Target, an archaeal thioredoxin-like fold domain-containing protein: MKIEVFHSDPPCKKCQKSSEIAKKVAEEFEDITVEDFGPNDGRFDELGIMMTPTTVIEEQILKQGGVPREEEVRKAIQKFKGD

Starting binder, a nanobody (VHH) numbered sequentially along its chain: QVQLQESGGGLVAAGGSLRLSCAASGNGSHKMIKGWYRQAPGKERELVASINLFENTNYADSVKGRFTISRDNAKNTVYLAMASLKPEDTAVYYCAAHRARRSLSLLSGVEDWDYWGQGTQVTVSS

This is the structural model for those sequences.
């Protein structure tokens, strides 16, 4: 399972917090990778990311233009690991 | 393997409201991005609204502020609440589902959607 955090260049405070929350929550599960992307990485265009920070799980936007709560990230991971 | 079934279409007076439902079934269908398209006579299908697993939504400009897409994950059902209906909203409304291969902001063509329902007619009289 892949979590992607999209940040400004240089990363803003909210961007840094979003990345920290994603990495912290990912440690509670097996087989989760967290990657960070800046606006020059091309991945913004591939996914059509228009705002930062944006948190993406399995190519679906969890939160854009803000920091997700830890519980939001945890529940989102659980939705993908269920069924 | 995924099936989508629309319901809730009908005849309604201009200014009225209507709620469409789309029941999904099949393996993995609850994780898919869902959307509503519509097709008026003689026109191409156009995206009306979409919603992902986490309830992030997109709307066509023509329906913003009037239509609301939502989902009930327990029932594996997606809804389109339509308010302030206009005769121009008259169309067959189709439910569609998409495996998340690209973000919602890049889903613009009918070819991007993997599964389709049979459609439900909405007719708005003046």
């Amino acid at each position: 399972m892949k979590i992607e955090v999209f940040h400004s260049d240089p990363p803003c405070k909210k961007c840094q917090k979003s990345s920290e929350i994603a990495k912290k929550v990912a440690e509670e599960f097996e087989d989760i990778t967290v990657e960070d992307f800046g606006p020059n990485d091309g991945r913004f265009d591939e996914l059509g990311i228009m705002m930062t920070p944006t948190t993406v799980i399995e190519e679906q936007i969890l939160k854009q233009g803000g920091v997700p709560r830890e519980e939001e990230v945890r529940k989102a991971i659980q939705k993908f690991k269920g069924d | 393997q995924v099936q989508l079934q629309e319901s809730g279409g009908g005849l309604v007076a201009a200014g009225g409201s209507l709620r469409l439902s789309c029941a999904a079934s099949g393996n993995g269908s609850h994780k898919m991005i869902k959307g509503w398209y519509r097709q008026a006579p003689g026109k191409e299908r156009e995206l009306v609204a979409s919603i992902n697993l986490f309830e992030n939504t997109n709307y066509a400009d023509s329906v913003k502020g009037r239509f609301t897409i939502s989902r009930d994950n327990a029932k594996n059902t997606v809804y389109l609440a339509m308010a302030s209906l206009k005769p121009e909203d008259t169309a067959v409304y189709y439910c569609a589902a998409h495996r998340a291969r690209r973000s919602l902001s890049l889903l613009s063509g009918v070819e991007d959607w993997d599964y389709w329902g049979q459609g439900t007619q909405v007719t708005v009289s003046s």

The site lay along a target strand carrying Gln60, Ile61 and Leu62. On one side were Ile57, the helical residues Ala76, Lys79 and Phe80, and the terminal Asp83. On the other were Glu46, Leu47 and Gly48. The binder's CDR1 and CDR2 loops met the strand and the Phe80 side, while CDR3 reached toward Leu47. All structures and outcomes here came from computer prediction, not laboratory measurement.

## Mutant 1: L53F

Binder Leu53, in CDR2, packed against target Lys79 and Phe80 and hydrogen-bonded to Gln60 through its backbone. The binder bearing L53F was predicted to outperform the starting design and became the current lead. Phe53 kept the same partners, so its broader ring probably covered that greasy surface better. Binder Ser103 also gained a backbone-to-backbone bond with target Leu47.

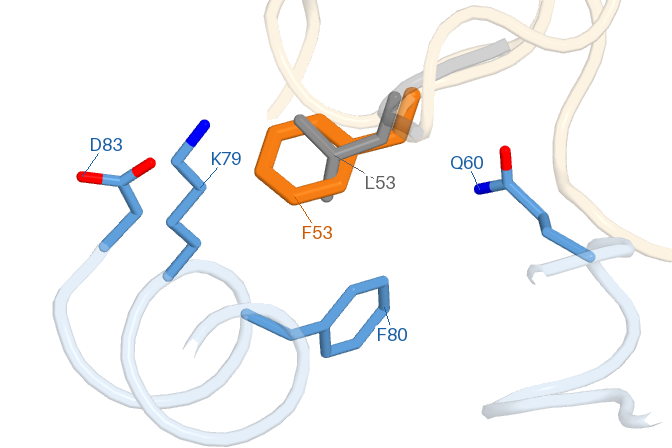
L53F beside target Gln60, Lys79, Phe80 and Asp83, with the old side chain gray, the new one orange and target residues blue. Each close-up shows one of several predicted models, with close polar atoms joined by dashes; the description keeps to bonds found in a majority of the models.

## Mutant 2: L104W/S105A

In CDR3, Leu104 had no stable contact, and Ser105 hydrogen-bonded to the backbone of target Gly48. The predicted binding outlook for L104W/S105A was positive, and it became the current lead. Both new residues packed against target Leu47, while Trp104 bonded to the Glu59 backbone and Ala105 paired backbones with Glu46. Binder Arg102 gained a bond to target Arg43, whereas Ser103 lost its bonds to Leu47 and Leu106 left Gly48. The loop seemed to have settled into a better fit, though neither change could be credited alone.

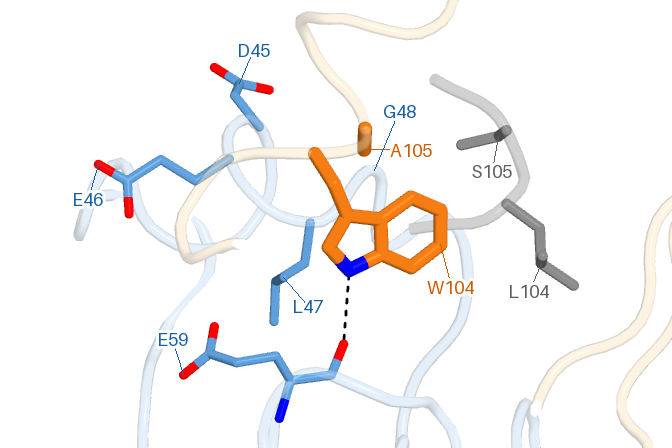
L104W/S105A near target Glu46, Leu47, Gly48 and Glu59, with the old binder superimposed on the new pose.

## Mutant 3: R102A

Binder Arg102 formed a salt bridge with target Glu46 and a backbone hydrogen bond to Arg43, but sat near the like charges of Lys2 and Arg43. The modeled complex suggested that R102A loosened binding relative to the current lead. Ala102 only grazed the target, and binder residues 104 and 105 lost contacts too. The salt bridge apparently outweighed the nearby repulsion and helped anchor the loop.

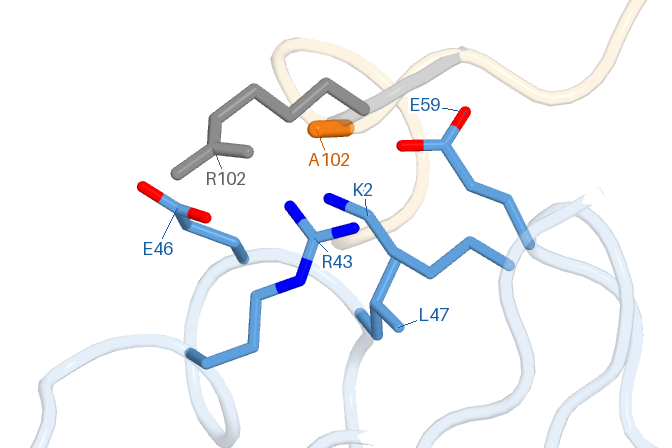
R102A near target Lys2, Arg43, Glu46, Leu47 and Glu59.

## Mutant 4: H30R/F53Y/E55Y/A105N

In the current lead, His30 of CDR1 had no lasting contact, and Glu55 of CDR2 only brushed target Lys79. Phe53 lay against Lys79 and Phe80, and Ala105 met Glu46 and Leu47. The binder bearing H30R/F53Y/E55Y/A105N was predicted to outperform the current lead and replaced it.

Tyr53 kept the ring's packing and added hydrogen bonds to target Asp83 and the Lys79 backbone. Binder Arg30 and Lys31 also engaged Asp83, and Ile33 packed on Gln60. Tyr55 made no stable contact, Asn105 kept only the Glu46 bond, and Trp104 lost its hold on Leu47 and Glu59. Positive charges and hydrogen-bond donors around the acidic chain end plausibly explained the gain, although the changes were not separated here.

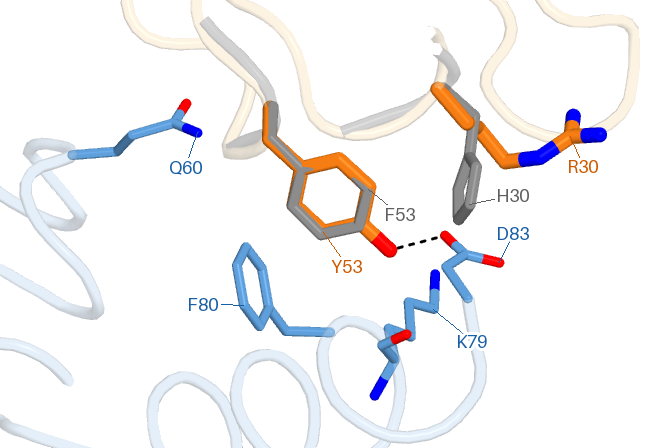
H30R and F53Y near target Gln60, Lys79, Phe80 and Asp83.

## Mutant 5: V110E

Val110, in CDR3, had no regular contact with the target. The predicted binding outlook for V110E was about neutral, so the current lead stayed. Glu110 also remained off the interface, which probably explained why the charge was tolerated. Binder Leu106 lost its packing on target Gly48 without evident cost.

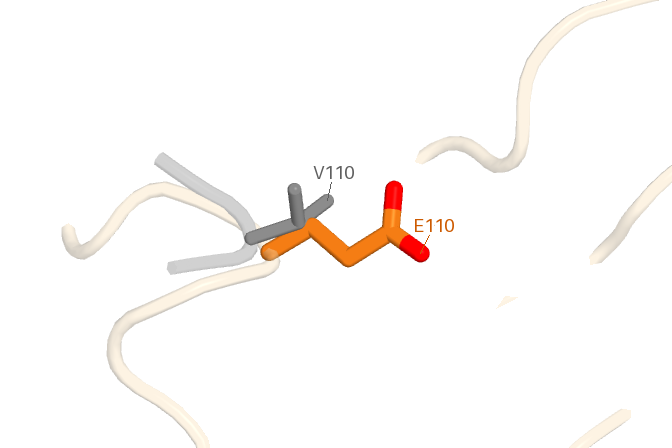
V110E, with no target residue close enough to draw.

## Mutant 6: R99E/R101S

In CDR3, Arg99 had no stable contact, and Arg101 only skimmed target Leu47 and Glu59. The model suggested that R99E/R101S weakened binding relative to the current lead. Neither new residue made a firm contact. Binder Ala100 lost target Glu59, while Trp104 picked up Ile61. Making the loop more negative near target Glu58 and Glu59 may have cost longer-range attraction.

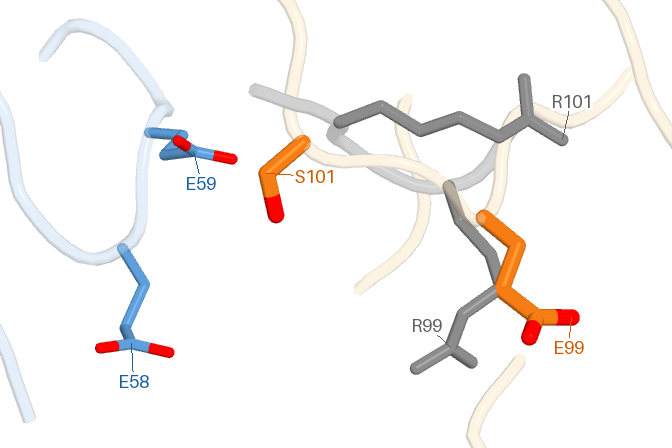
R99E/R101S near target Glu58 and Glu59.

## Mutant 7: K31H/I33Y/Y53R/S103Y

Binder Lys31 and Tyr53 both engaged target Gln60, Phe80 and Asp83. Ile33 packed on Gln60, and Ser103 grazed Glu46. The binder bearing K31H/I33Y/Y53R/S103Y was predicted to fall far below the current lead. The model could not place it reliably, so no single change could be blamed. Replacing three residues around Gln60 together probably disrupted the central fit.

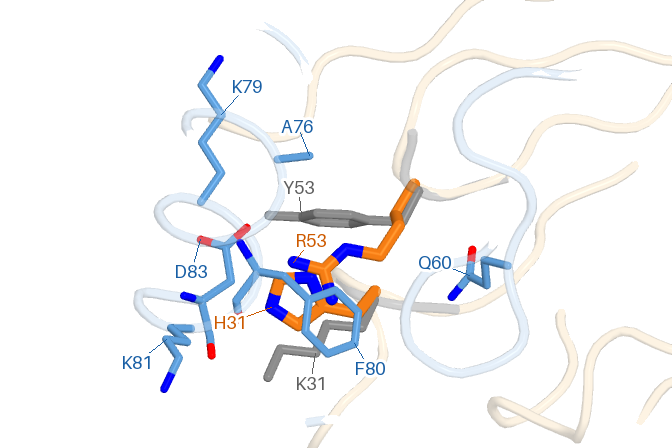
K31H and Y53R, superimposed on the earlier design's pose, near target Gln60, Lys79, Phe80 and Asp83.

## Mutant 8: A100R

Binder Ala100, in CDR3, sat against target Glu59 and Gln60. The predicted binding outlook for A100R was negative against the current lead. Arg100 touched Glu59 without forming a salt bridge and lost Gln60, while binder Trp104 gained Ile61. The long side chain seemed to fit poorly despite its complementary charge.

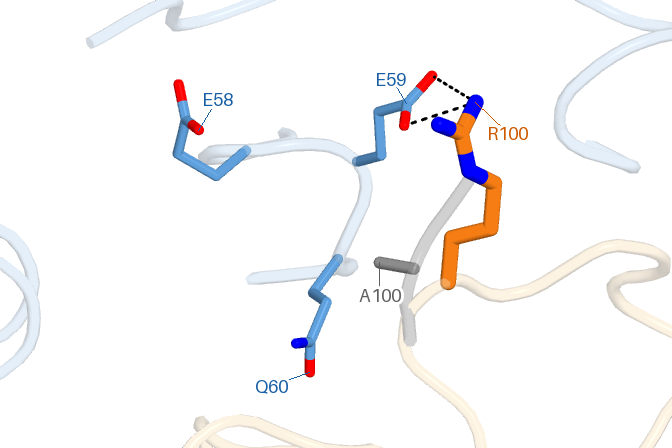
A100R near target Glu58, Glu59 and Gln60.

## Mutant 9: Y53F/R99K/S103F/W104L

Binder Tyr53 hydrogen-bonded to target Lys79 and Asp83. Arg99 had no stable contact, and Ser103 and Trp104 only brushed the area around Glu46. The modeled complex suggested that Y53F/R99K/S103F/W104L greatly loosened binding relative to the current lead. Phe53 kept its packing on Lys79 and Phe80 but lost both hydroxyl bonds, and the CDR3 replacements added nothing firm. Binder Lys31 also lost its bond to Asp83, and Ala100 left Glu59. The missing hydroxyl was a plausible cause, though it was not tested alone.

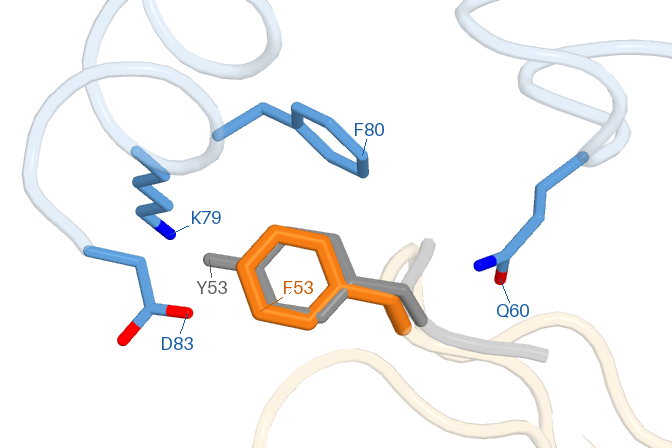
Y53F beside target Gln60, Lys79, Phe80 and Asp83.

## Mutant 10: I33S/F54W/A100Y/R101N

Binder Phe54, in CDR2, nestled among target Ile57, Gln60, Ile61, Leu62, Ala76 and Phe80. Ile33 and Ala100 packed on Gln60, and Arg101 made only glancing contact. The binder bearing I33S/F54W/A100Y/R101N was predicted to do far worse than the current lead, and no dependable pose emerged. Larger side chains at 54 and 100 may have crowded the site while Ser33 removed packing.

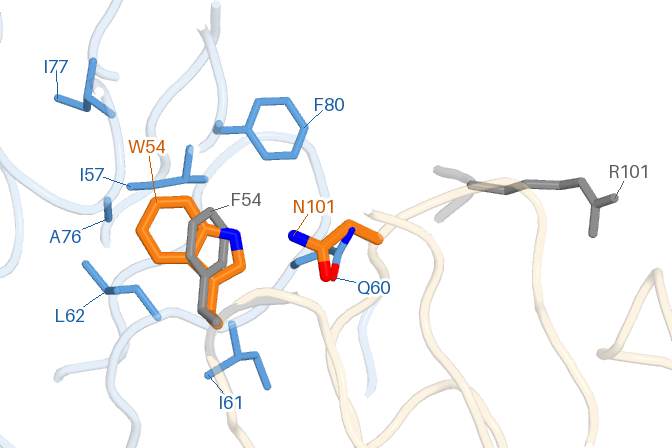
F54W and R101N, superimposed on the earlier design's pose, with target Ile57, Leu62, Ala76 and Phe80.

## Mutant 11: I33T

Binder Ile33, in CDR1, packed against target Gln60. The predicted binding outlook for I33T was strongly negative against the current lead. Thr33 scarcely reached Gln60, and a new bond from binder Ser103 to the target's Leu47 backbone did not compensate. The shorter, more polar side chain probably left Gln60 poorly supported.

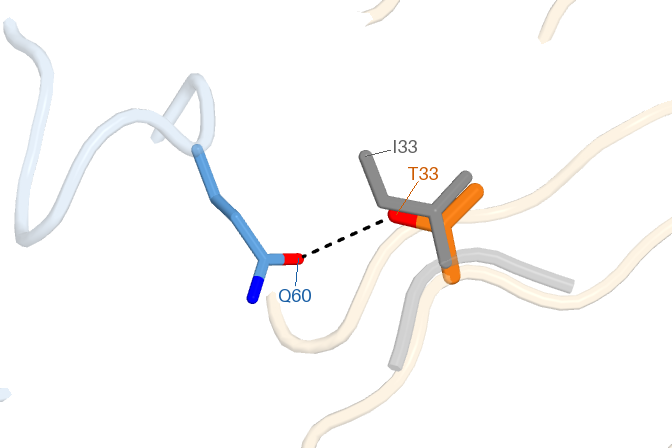
I33T beside target Gln60.

## Mutant 12: N52D/Y53F/F54Y/L106V

Binder Asn52, in CDR2, packed on target Gln60 and hydrogen-bonded to the Ile61 backbone. Tyr53 bonded to Lys79 and Asp83, Phe54 filled the hydrophobic pocket, and Leu106 touched Gly48. The model suggested that N52D/Y53F/F54Y/L106V greatly weakened binding relative to the current lead. Its pose was too uncertain to interpret. Possible causes included losing donors at 52 and 53 and burying a hydroxyl at 54.

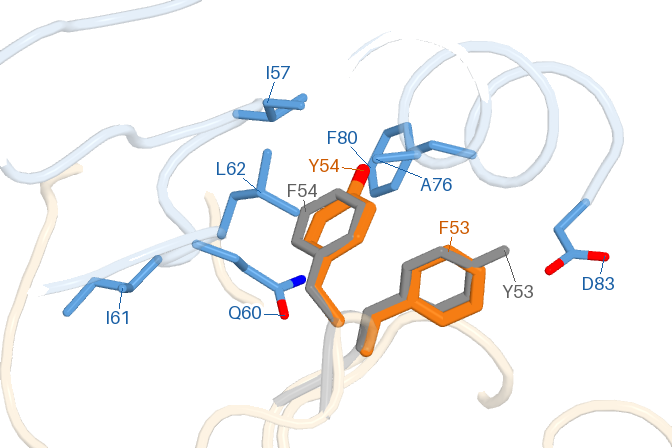
Y53F and F54Y, superimposed on the earlier design's pose, near target Ile57, Leu62, Phe80 and Asp83.

## Mutant 13: Y53M/F54Y

Binder Tyr53 and Phe54 together covered the target's surface from Ile57 and Leu62 to Phe80 and Asp83. The binder bearing Y53M/F54Y was predicted to trail the current lead by a wide margin, with no trustworthy placement on the target. Methionine lacked the ring and hydroxyl of Tyr53, and Tyr54 would have brought a polar group into a mostly nonpolar pocket. Either could have been responsible.

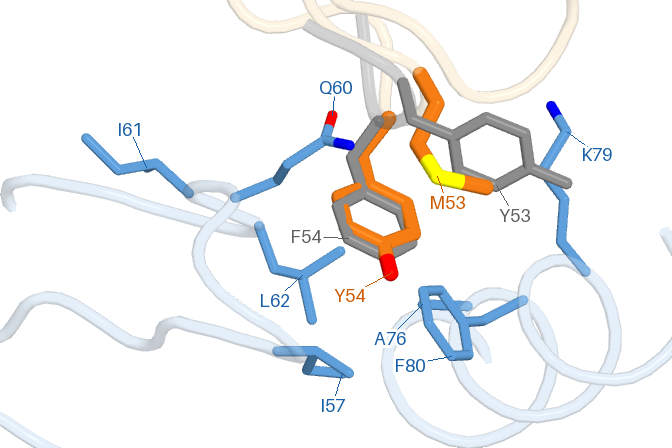
Y53M/F54Y near target Ile57, Leu62, Ala76, Lys79 and Phe80.

## Mutant 14: N52Y

Binder Asn52 lay against target Gln60 and bonded to the Ile61 backbone. The predicted binding outlook for N52Y was strongly negative against the current lead. Tyr52 packed on both residues but lost the hydrogen bond. Binder Tyr53 also lost its packing on target Lys79 and Leu106 left Gly48, although Asn105 gained a bond to Asp45. A compact amide apparently suited the strand edge better than a bulky ring.

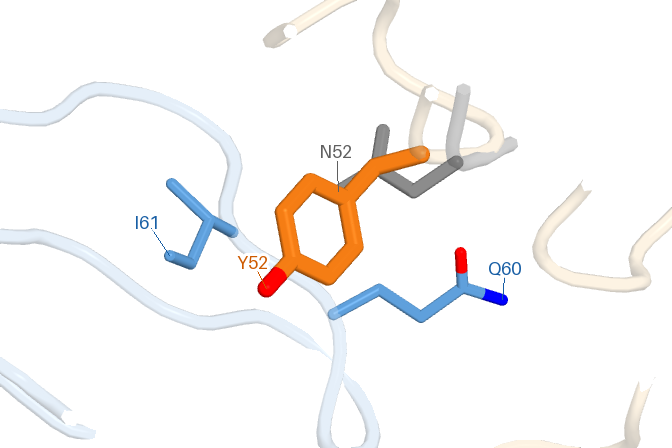
N52Y beside target Gln60 and Ile61.

## Mutant 15: R30H

Binder Arg30 rested against target Asp83. The modeled complex suggested that the reversion R30H greatly loosened binding relative to the current lead. His30 still touched Asp83, and the only contact lost was between binder Leu106 and target Gly48, so contacts did not explain the size of the drop. Arginine's full positive charge probably mattered beside the acidic terminus.

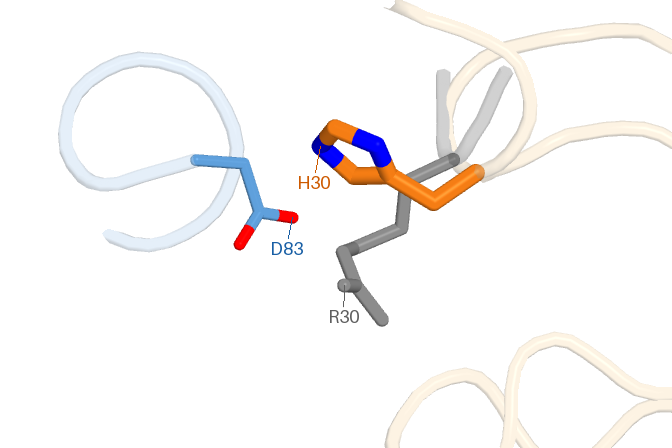
R30H beside target Asp83.

## Mutant 16: K31P/S103G

Binder Lys31 packed on target Phe80 and Asp83 and bonded to both backbones, while Ser103 grazed Glu46. The binder bearing K31P/S103G was predicted to perform far below the current lead. Pro31 kept only a backbone bond to Gln60, and Gly103 gained one to Glu46. Binder Arg30, Asn52 and Tyr53 each lost a contact as well. This pointed to a disturbed network around Lys31, though the glycine could have contributed.

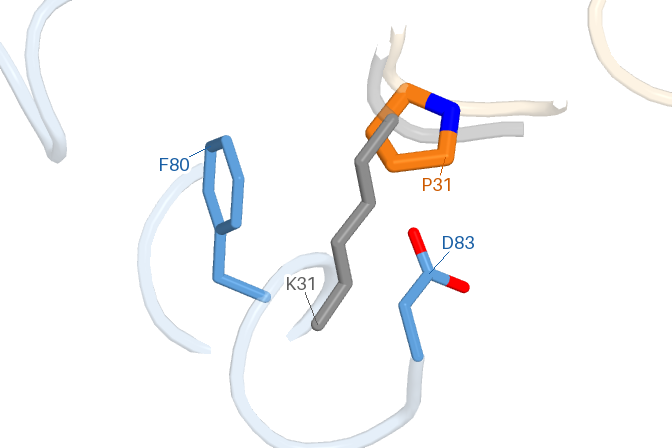
K31P near target Phe80 and Asp83.

## Mutant 17: A100I

Binder Ala100 packed on target Glu59 and Gln60. The predicted binding outlook for A100I was negative against the current lead. Despite its size, Ile100 only brushed Glu59 and lost Gln60. Together with A100R, this suggested that the position suited a small side chain.

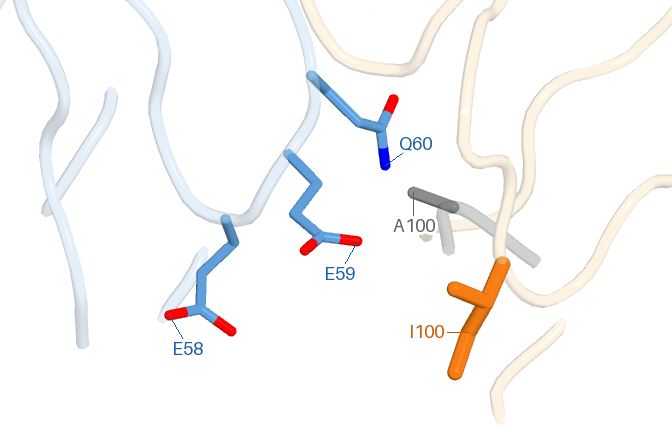
A100I near target Glu58, Glu59 and Gln60.

## The resulting design

Mutant 4 was the best overall, carrying H30R/L53Y/E55Y/L104W/S105N relative to the start. It was predicted to bind far better than the starting design, with a confidently modeled interface.

Final sequence: QVQLQESGGGLVAAGGSLRLSCAASGNGSRKMIKGWYRQAPGKERELVASINYFYNTNYADSVKGRFTISRDNAKNTVYLAMASLKPEDTAVYYCAAHRARRSWNLLSGVEDWDYWGQGTQVTVSS

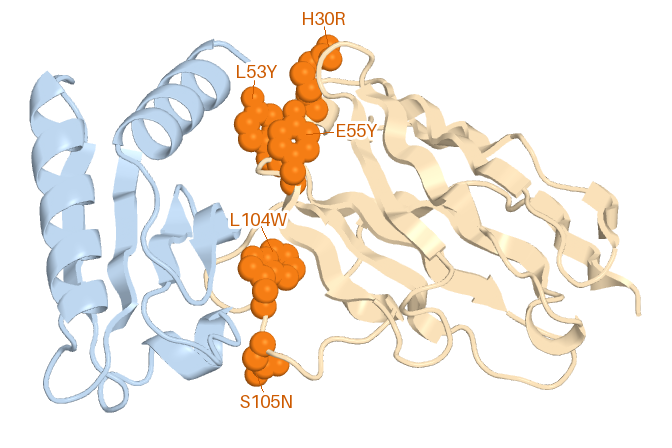
The whole final complex, with the target pale blue, the binder pale orange and side chains that differ from the start as orange spheres.

## What this target wants from a binder

The predictions favored a binder that surrounded target Gln60, using hydrophobic Ile33, a small Ala100 and a compact Asn52, which joined Asn56 in bonding to the strand's backbone. Binder Phe54 filled the pocket between target Ile57, Leu62, Ala76 and Phe80. Tyrosine and tryptophan there appeared only in poorly placed mutants, though always with other changes.

At the target's acidic end, the predictions favored positive Arg30 and Lys31, with an aromatic residue at binder position 53, probably best as tyrosine for its bonds to Lys79 and Asp83. On the opposite side, they favored binder Arg102 pairing with target Glu46.

They disfavored bulk at 52 or 100, a shorter polar residue at 33, loss of arginine at 30 or 102, and a more negative stretch at 99 to 101. Binder position 110 tolerated a charge, while the individual value of Tyr55, Trp104 and Asn105 remained unresolved.